# Shaping a minibinder for Barrier-to-autointegration factor

The surface this binder covers on Barrier-to-autointegration factor, from Drosophila melanogaster, is a largely nonpolar patch of helices bordered by loops. The 93-residue minibinder rests its first and third helices against it.

Target sequence: MSGTSQKHRNFVAEPMGNKSVTELAGIGETLGGRLKDAGFDMAYTVLGQYLVLKKDEELFKDWMKEVCHASSKQASDCYNCLNDWCEEFL

Starting binder: SAREEALEQRIFELIAALAHYIEKAVEEGDEEADRLAKETAEEIIEVIDELLREFPDVSEMLKMTFRAILSFIADKNPPKYREMIERIKRKLQ

Backbone model:
Amino acid sequence: MSGTSQKHRNFVAEPMGNKSVTELAGIGETLGGRLKDAGFDMAYTVLGQYLVLKKDEELFKDWMKEVCHASSKQASDCYNCLNDWCEEFL
Amino acid sequence: SAREEALEQRIFELIAALAHYIEKAVEEGDEEADRLAKETAEEIIEVIDELLREFPDVSEMLKMTFRAILSFIADKNPPKYREMIERIKRKLQ
């Protein structure tokens, strides 16, 4: 069995379109609310940040911790979700 | 507004389609995919122009997001697609 959640698999199964940040693995209502307050309400805006940080996992996790107080696990889950999505669709 | 969000979503969908067509053109030597990439790039420009005309206050973060995605696409593909992508990015300055 893969080490991915159902939420991860659901997100990477299709183009992200207008999905909310809360559909990303690792991001629930609490982190999603904080991201939205910081101006990141769509999943693709978080994708933009991931790409600005050149897919550097450590830098992305640091950004997630700063912007929405993500745990290391939550930030890692989100990173992996975006990485897999990018490999499939970009 | 719902209209603004629809245009933004359309732009993102077209950018993802552009990535797909460039990949097909490069990996498969597909001349039709190369033509579709050019057509898609022109449509992206048209929708950006519409977005900025109707919503001149569109966020700098959104523009940065689209520019970052476009730069990623240009960086991973042959130089022949850089001019096409730079034209799009200039609309997002």
């Amino acid at each position: 069995m893969s080490g991915t959640s159902q939420k991860h698999r659901n997100f990477v199964a299709e183009p992200m379109g207008n999905k909310s940040v809360t559909e990303l693995a690792g991001i629930g209502e609490t982190l999603g609310g904080r991201l939205k307050d910081a101006g990141f309400d769509m999943a693709y805006t978080v994708l933009g940040q991931y790409l600005v940080l050149k897919k550097d996992e450590e830098l992305f996790k640091d950004w997630m911790k700063e912007v929405c107080h993500a745990s290391s696990k939550q930030a890692s889950d989100c990173y992996n979700c975006l990485n897999d999505w990018c490999e499939e669709f970009l | 507004s719902a209209r603004e969000e629809a245009l933004e979503q359309r732009i993102f969908e077209l950018i993802a389609a552009l990535a797909h067509y460039i990949e097909k053109a490069v990996e498969e030597g597909d001349e039709e995919a190369d033509r579709l990439a050019k057509e898609t790039a022109e449509e992206i420009i048209e929708v950006i122009d519409e977005l900025l005309r109707e919503f001149p206050d569109v966020s700098e973060m959104l523009k940065m997001t689209f520019r970052a995605i476009l730069s990623f696409i240009a960086d991973k593909n042959p130089p022949k697609y850089r001019e096409m992508i730079e034209r799009i990015k200039r609309k997002l300055q």

Every structure and binding outcome described here is computed rather than measured. Each candidate makes one substitution in the baseline, the best binder so far, beginning with the starting sequence.

## F12M

Q: Binder F12, in helix 1, lies against target M16, Y44 and L47. What does methionine do there?

A: Predicted affinity is lower. Of those partners, methionine keeps only Y44, suggesting that a flexible chain covers this patch less well than a ring.

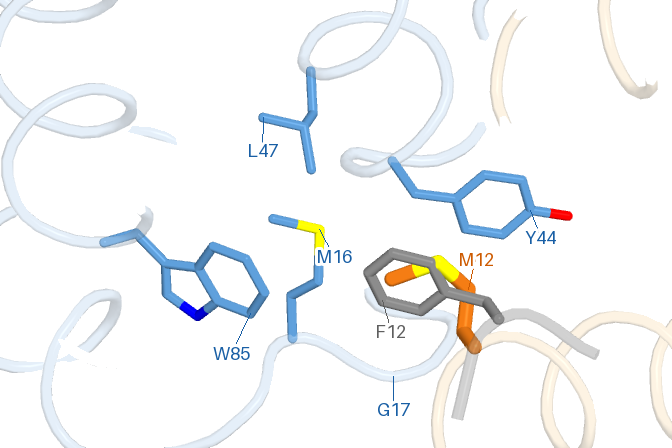
F12M is shown with the old side chain gray, the new one orange, and target M16, G17, Y44, L47 and W85 blue. Dashes in these pictures mark polar contacts in a single prediction; the discussion ignores those that don't recur across predictions.

## F12L

Q: How does leucine fare at the same position?

A: The calculation disfavors it. Leucine also touches target Y44 while losing M16 and L47, so being nonpolar appears insufficient. The binder keeps F12.

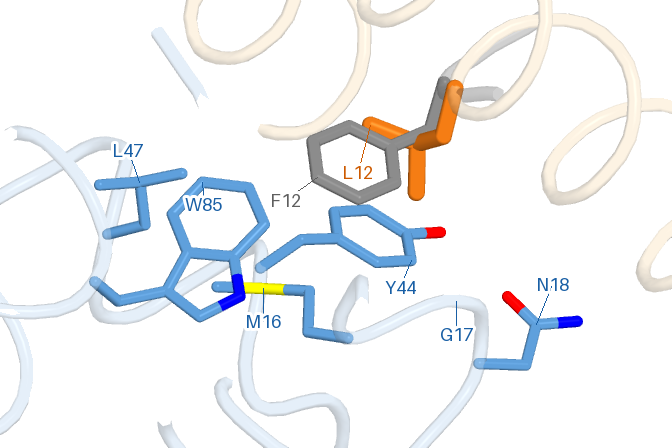
F12L appears with target M16, G17, N18, Y44, L47 and W85.

## I69L

Q: In helix 3, what happens when binder I69 becomes its isomer, leucine?

A: This is predicted to destabilize the complex. Both side chains meet target L47, L51 and L90, but elsewhere binder Q9 loses target N18 and binder F12 loses target M16. The different branching may shift how the binder sits, and I69 stays.

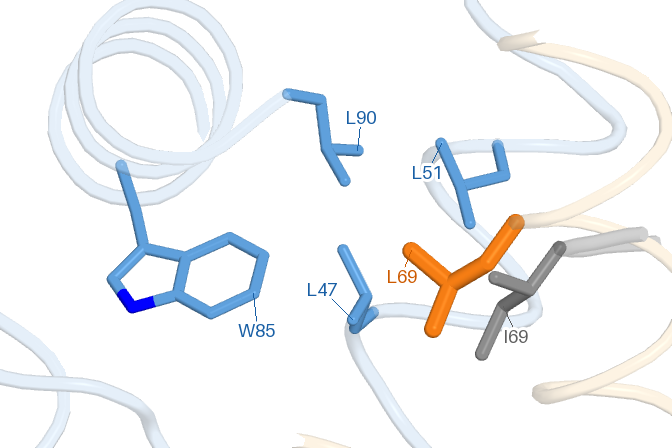
I69L is drawn with target L47, L51, W85 and L90.

## A6E

Q: Binder A6, in helix 1, has no lasting contact with the target. What is the effect of glutamate?

A: Predicted affinity drops, so alanine remains. Glutamate finds no partner either. Contacts shift elsewhere, including loss of the hydrogen bond from binder Q9 to target N18, but nothing local explains the result.

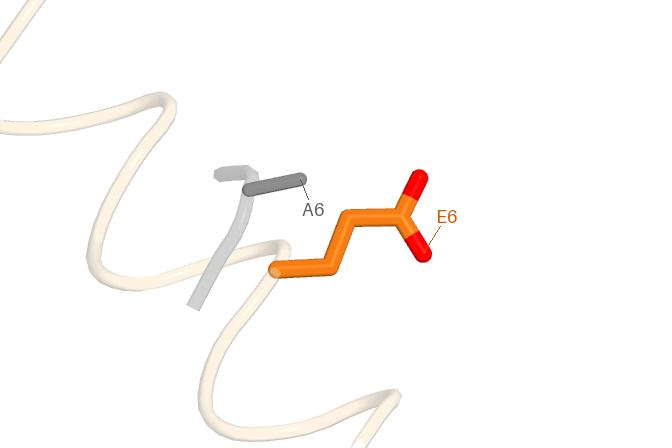
A6E is shown with no target residue near enough to draw.

## M61W

Q: Binder M61, in helix 3, rests on the target loop at G39 and F40. How does tryptophan compare?

A: It is strongly disfavored by the calculation and is dropped. No reliable binding arrangement emerges, so there are no new contacts to inspect. The rigid double ring may be too bulky where methionine can bend.

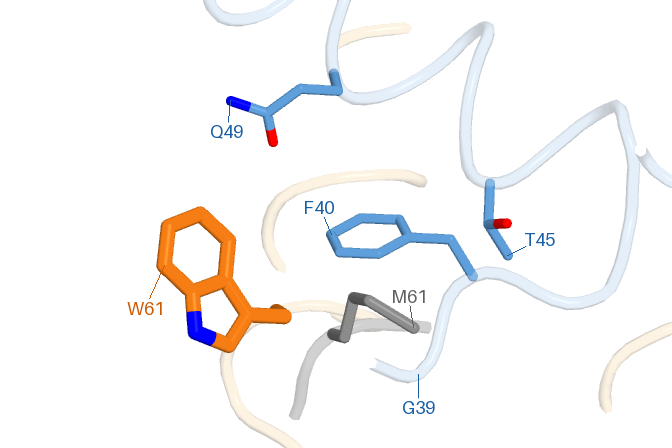
M61W appears with target G39, F40, T45 and Q49.

## E8M

Q: What follows when binder E8, in helix 1, trades its charge for methionine?

A: The candidate has lower predicted affinity, and E8 stays. Glutamate only grazes target Y44, whereas methionine lies against both Y44 and N18. Meanwhile binder E5 replaces Q9 at target N18, and binder M61 loses target G39. The local gain may not repay these rearrangements.

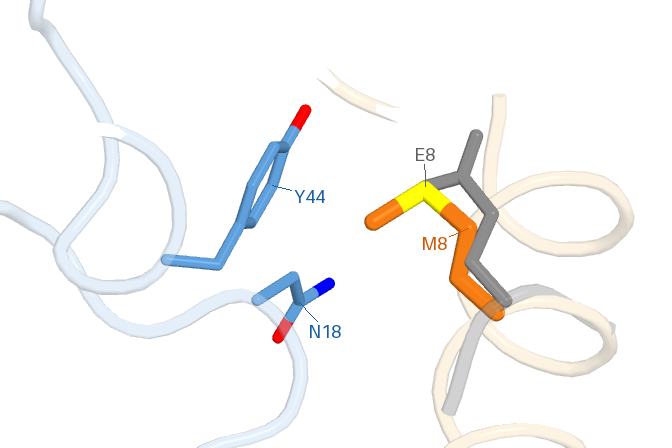
E8M is shown with target N18 and Y44, the old binder overlaid on the new pose.

## F12I

Q: What does isoleucine do in place of binder F12?

A: Predicted affinity is far lower. The ring's fit against target M16, Y44 and L47 gives way to an uncertain placement of the binder. Isoleucine branches near the backbone and probably cannot span the same patch. The baseline is unchanged.

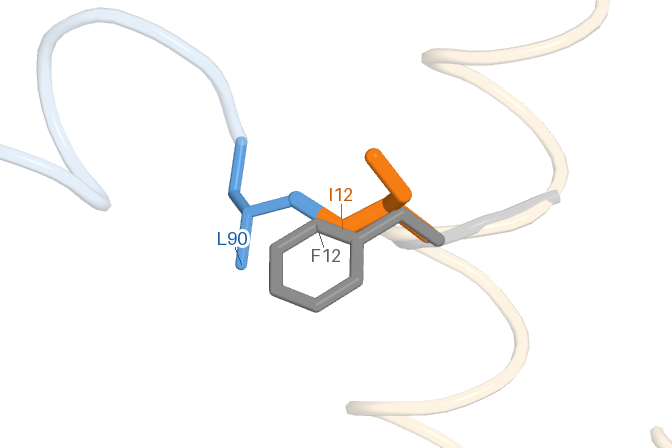
F12I is shown with target L90, the old binder superimposed on the new pose.

## F72Y

Q: Binder F72, in helix 3, meets target L51, K55 and L90. What comes of adding a hydroxyl to its ring?

A: The calculation favors it, and F72Y enters the baseline. Tyrosine keeps target L51 and L90 and touches C86 instead of K55. Reaching C86 may seat the ring better; no new hydrogen bond appears.

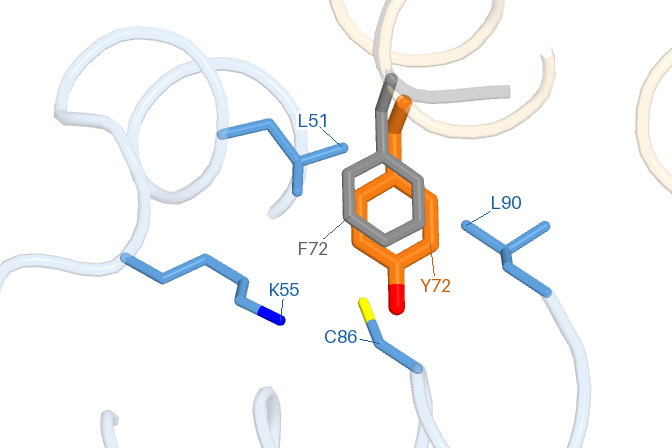
F72Y is drawn with target L51, K55, C86 and L90.

## I69F

Q: How does the new baseline respond to phenylalanine at binder position 69?

A: The substitution is predicted to destabilize the complex greatly and is discarded. Isoleucine nestles among target L47, L51 and L90, but with phenylalanine the binder cannot be placed reliably. The ring plausibly overfills that space.

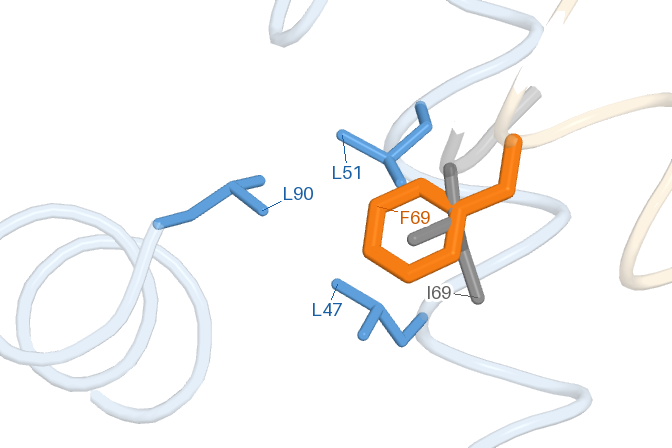
I69F appears with target L47, L51 and L90.

## I69V

Q: And what about the smaller valine there?

A: Predicted affinity falls sharply. Valine retains target L51 and L90 but no longer reaches L47. Taken with leucine and phenylalanine, this suggests a site sensitive to both size and shape, and the binder keeps I69.

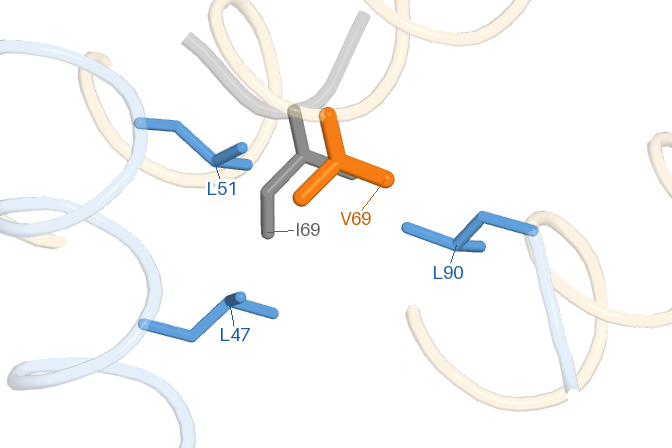
I69V is shown beside target L47, L51 and L90.

## M64E

Q: In the current baseline, binder M64 in helix 3 has no consistent target partner. What does glutamate change?

A: It is disfavored by the calculation, so M64 remains. Glutamate touches target V52, while binder A19 and K76 lose their contacts with target L90. Placing a charge against nonpolar valine may cost more than the contact returns.

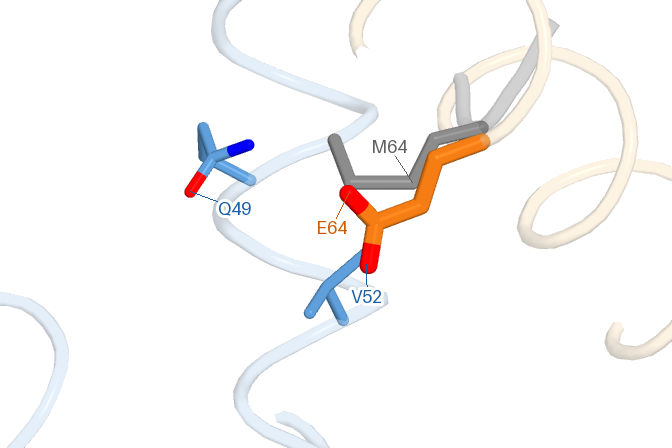
M64E is drawn with target Q49 and V52.

## F12S

Q: What happens with a small, polar serine at binder position 12?

A: The calculation disfavors it heavily. In this baseline the ring covers target M16, G17, Y44 and L47; with serine, no dependable arrangement is found. Like the other replacements here, this points to a need for a broad nonpolar ring, and F12 stays.

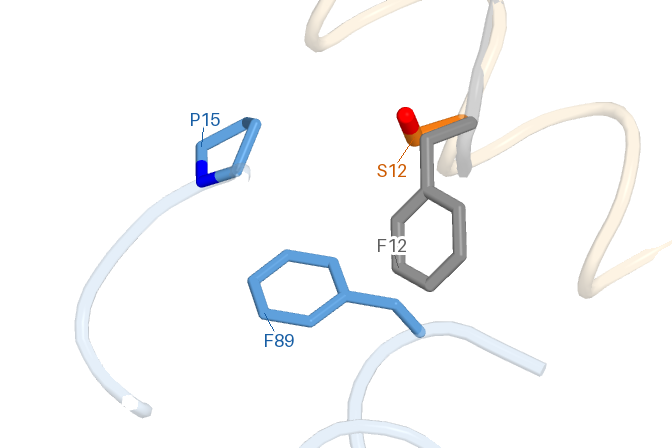
F12S is shown with target P15 and F89, the old binder overlaid on the new pose.

## E23K

Q: Binder E23, in helix 1, makes no regular contact with the target. What does reversing its charge do?

A: Predicted affinity is higher, and E23K is carried forward. Lysine donates a hydrogen bond to the backbone of target E88. A positive charge probably also suits the neighborhood of target E87 and E88 better than a negative one.

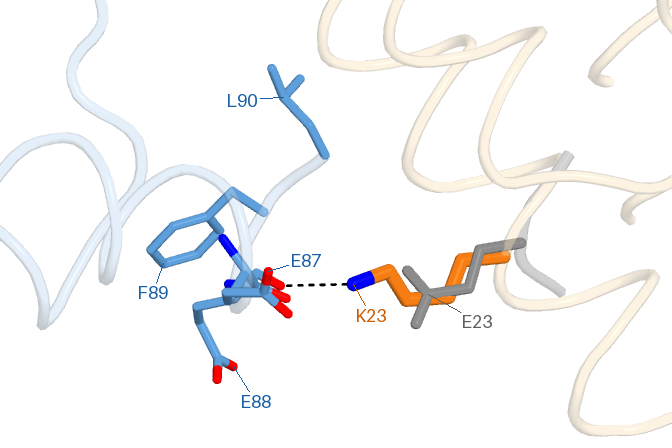
E23K appears with target E87, E88, F89 and L90.

## A16E

Q: How does glutamate fare in place of binder A16, in helix 1?

A: It is predicted to stabilize the complex and joins the baseline. Alanine has no persistent partner, whereas glutamate lies against target P15 and W85 and hydrogen-bonds to the backbone of M16 and G17. Backbone NH groups suit a carboxylate, so this likely anchors the helix to the loop, even though binder K23 loses its bond to target E88.

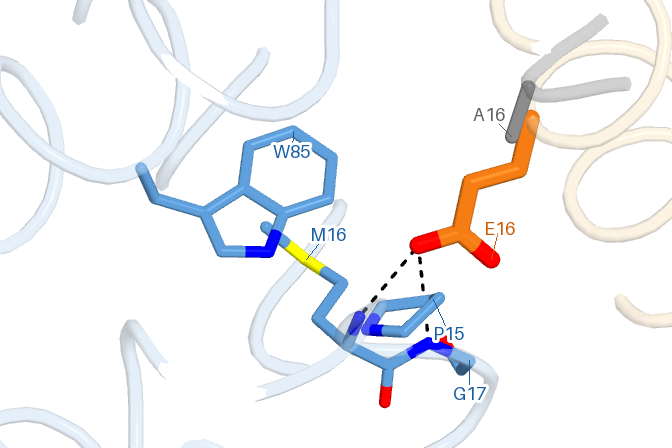
A16E is drawn with target P15, M16, G17 and W85.

## T65L

Q: Binder T65, in helix 3, now touches only target G48. What is the result with leucine?

A: Predicted affinity rises, making this the new baseline. Leucine keeps target G48 and adds F40, T45 and Q49. Glycine's lack of a side chain probably leaves a hollow that leucine fills, and leucine generally suits helices better than threonine. Binder Y72 also gains a hydrogen bond to target K55.

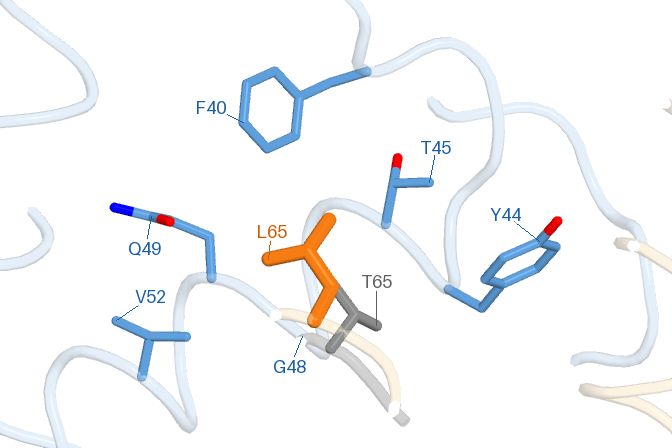
T65L is shown among target F40, Y44, T45, G48, Q49 and V52.

## Y72F

Q: With these substitutions in place, what if binder Y72 returns to phenylalanine?

A: Predicted affinity is about the same, so Y72 stays. The hydrogen bond to target K55 disappears, but either ring now touches L51, K55, C86 and L90. In this setting, ring packing seems to matter more than the hydroxyl.

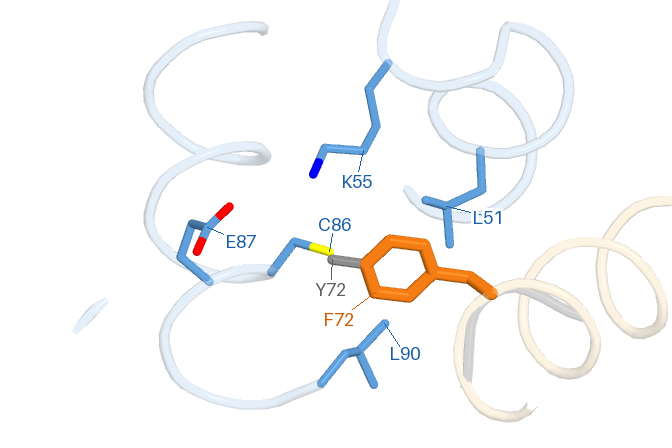
Y72F appears with target L51, K55, C86, E87 and L90.

## K38F

Q: What does phenylalanine do in place of binder K38, in helix 2?

A: The calculation shows no clear preference, and the baseline stands. Neither side chain engages the target, consistent with a position outside the interface.

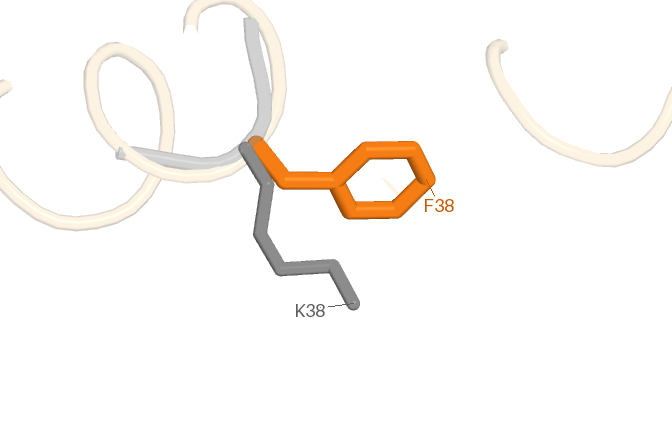
K38F is shown without target residues, as none lies close enough.

## Q9V

Q: Binder Q9, in helix 1, now lies against target N18 and M42. How does valine compare?

A: Predicted affinity is essentially unchanged, and Q9 is retained. Valine keeps target N18 and loses M42, which binder E5 picks up, perhaps compensating.

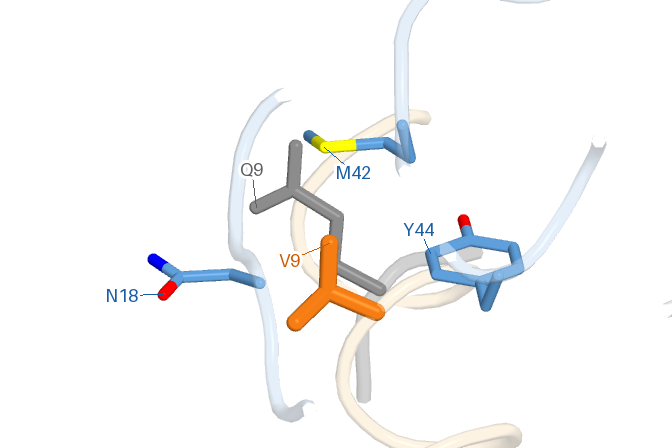
Q9V is drawn with target N18, M42 and Y44.

## The resulting binder and what the target wants

The best design overall is F72Y+E23K+A16E+T65L, with a confidently modelled interface and far higher predicted affinity than the start.

Final binder: SAREEALEQRIFELIEALAHYIKKAVEEGDEEADRLAKETAEEIIEVIDELLREFPDVSEMLKMLFRAILSYIADKNPPKYREMIERIKRKLQ

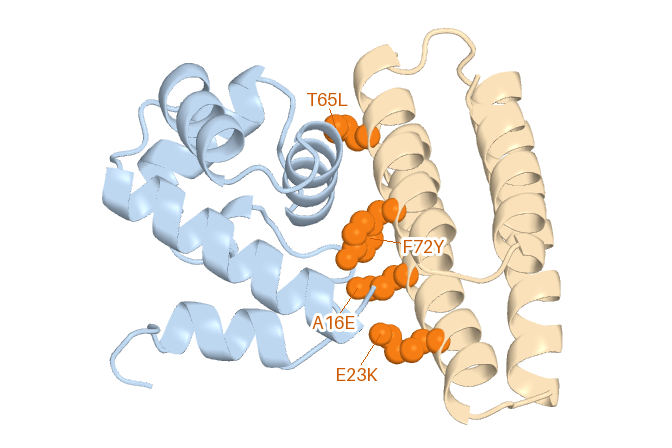
The final complex shows the target in pale blue and the binder in pale orange, with side chains that differ from the start as orange spheres.

The predictions favor a closely fitted nonpolar core. On binder helix 1, that means phenylalanine at 12, spanning target M16, G17, Y44 and L47. On helix 3, it means flexible methionine at 61, leucine at 65 over target G48, isoleucine at 69 against target L47 and L51, and an aromatic ring at 72.

Around that core, they favor glutamate at binder position 16, bonded to the target's loop backbone, and lysine at 23 near the target's acidic end, although its hydrogen bond does not persist. Binder positions 9 and 38 tolerate the substitutions tried.

The predictions argue against removing the binder's ring at 12, changing size or branching at 69, and placing tryptophan at 61, methionine at 8, or glutamate at 6 or 64. An added contact appears to help only when its chemistry and shape suit the surrounding interface.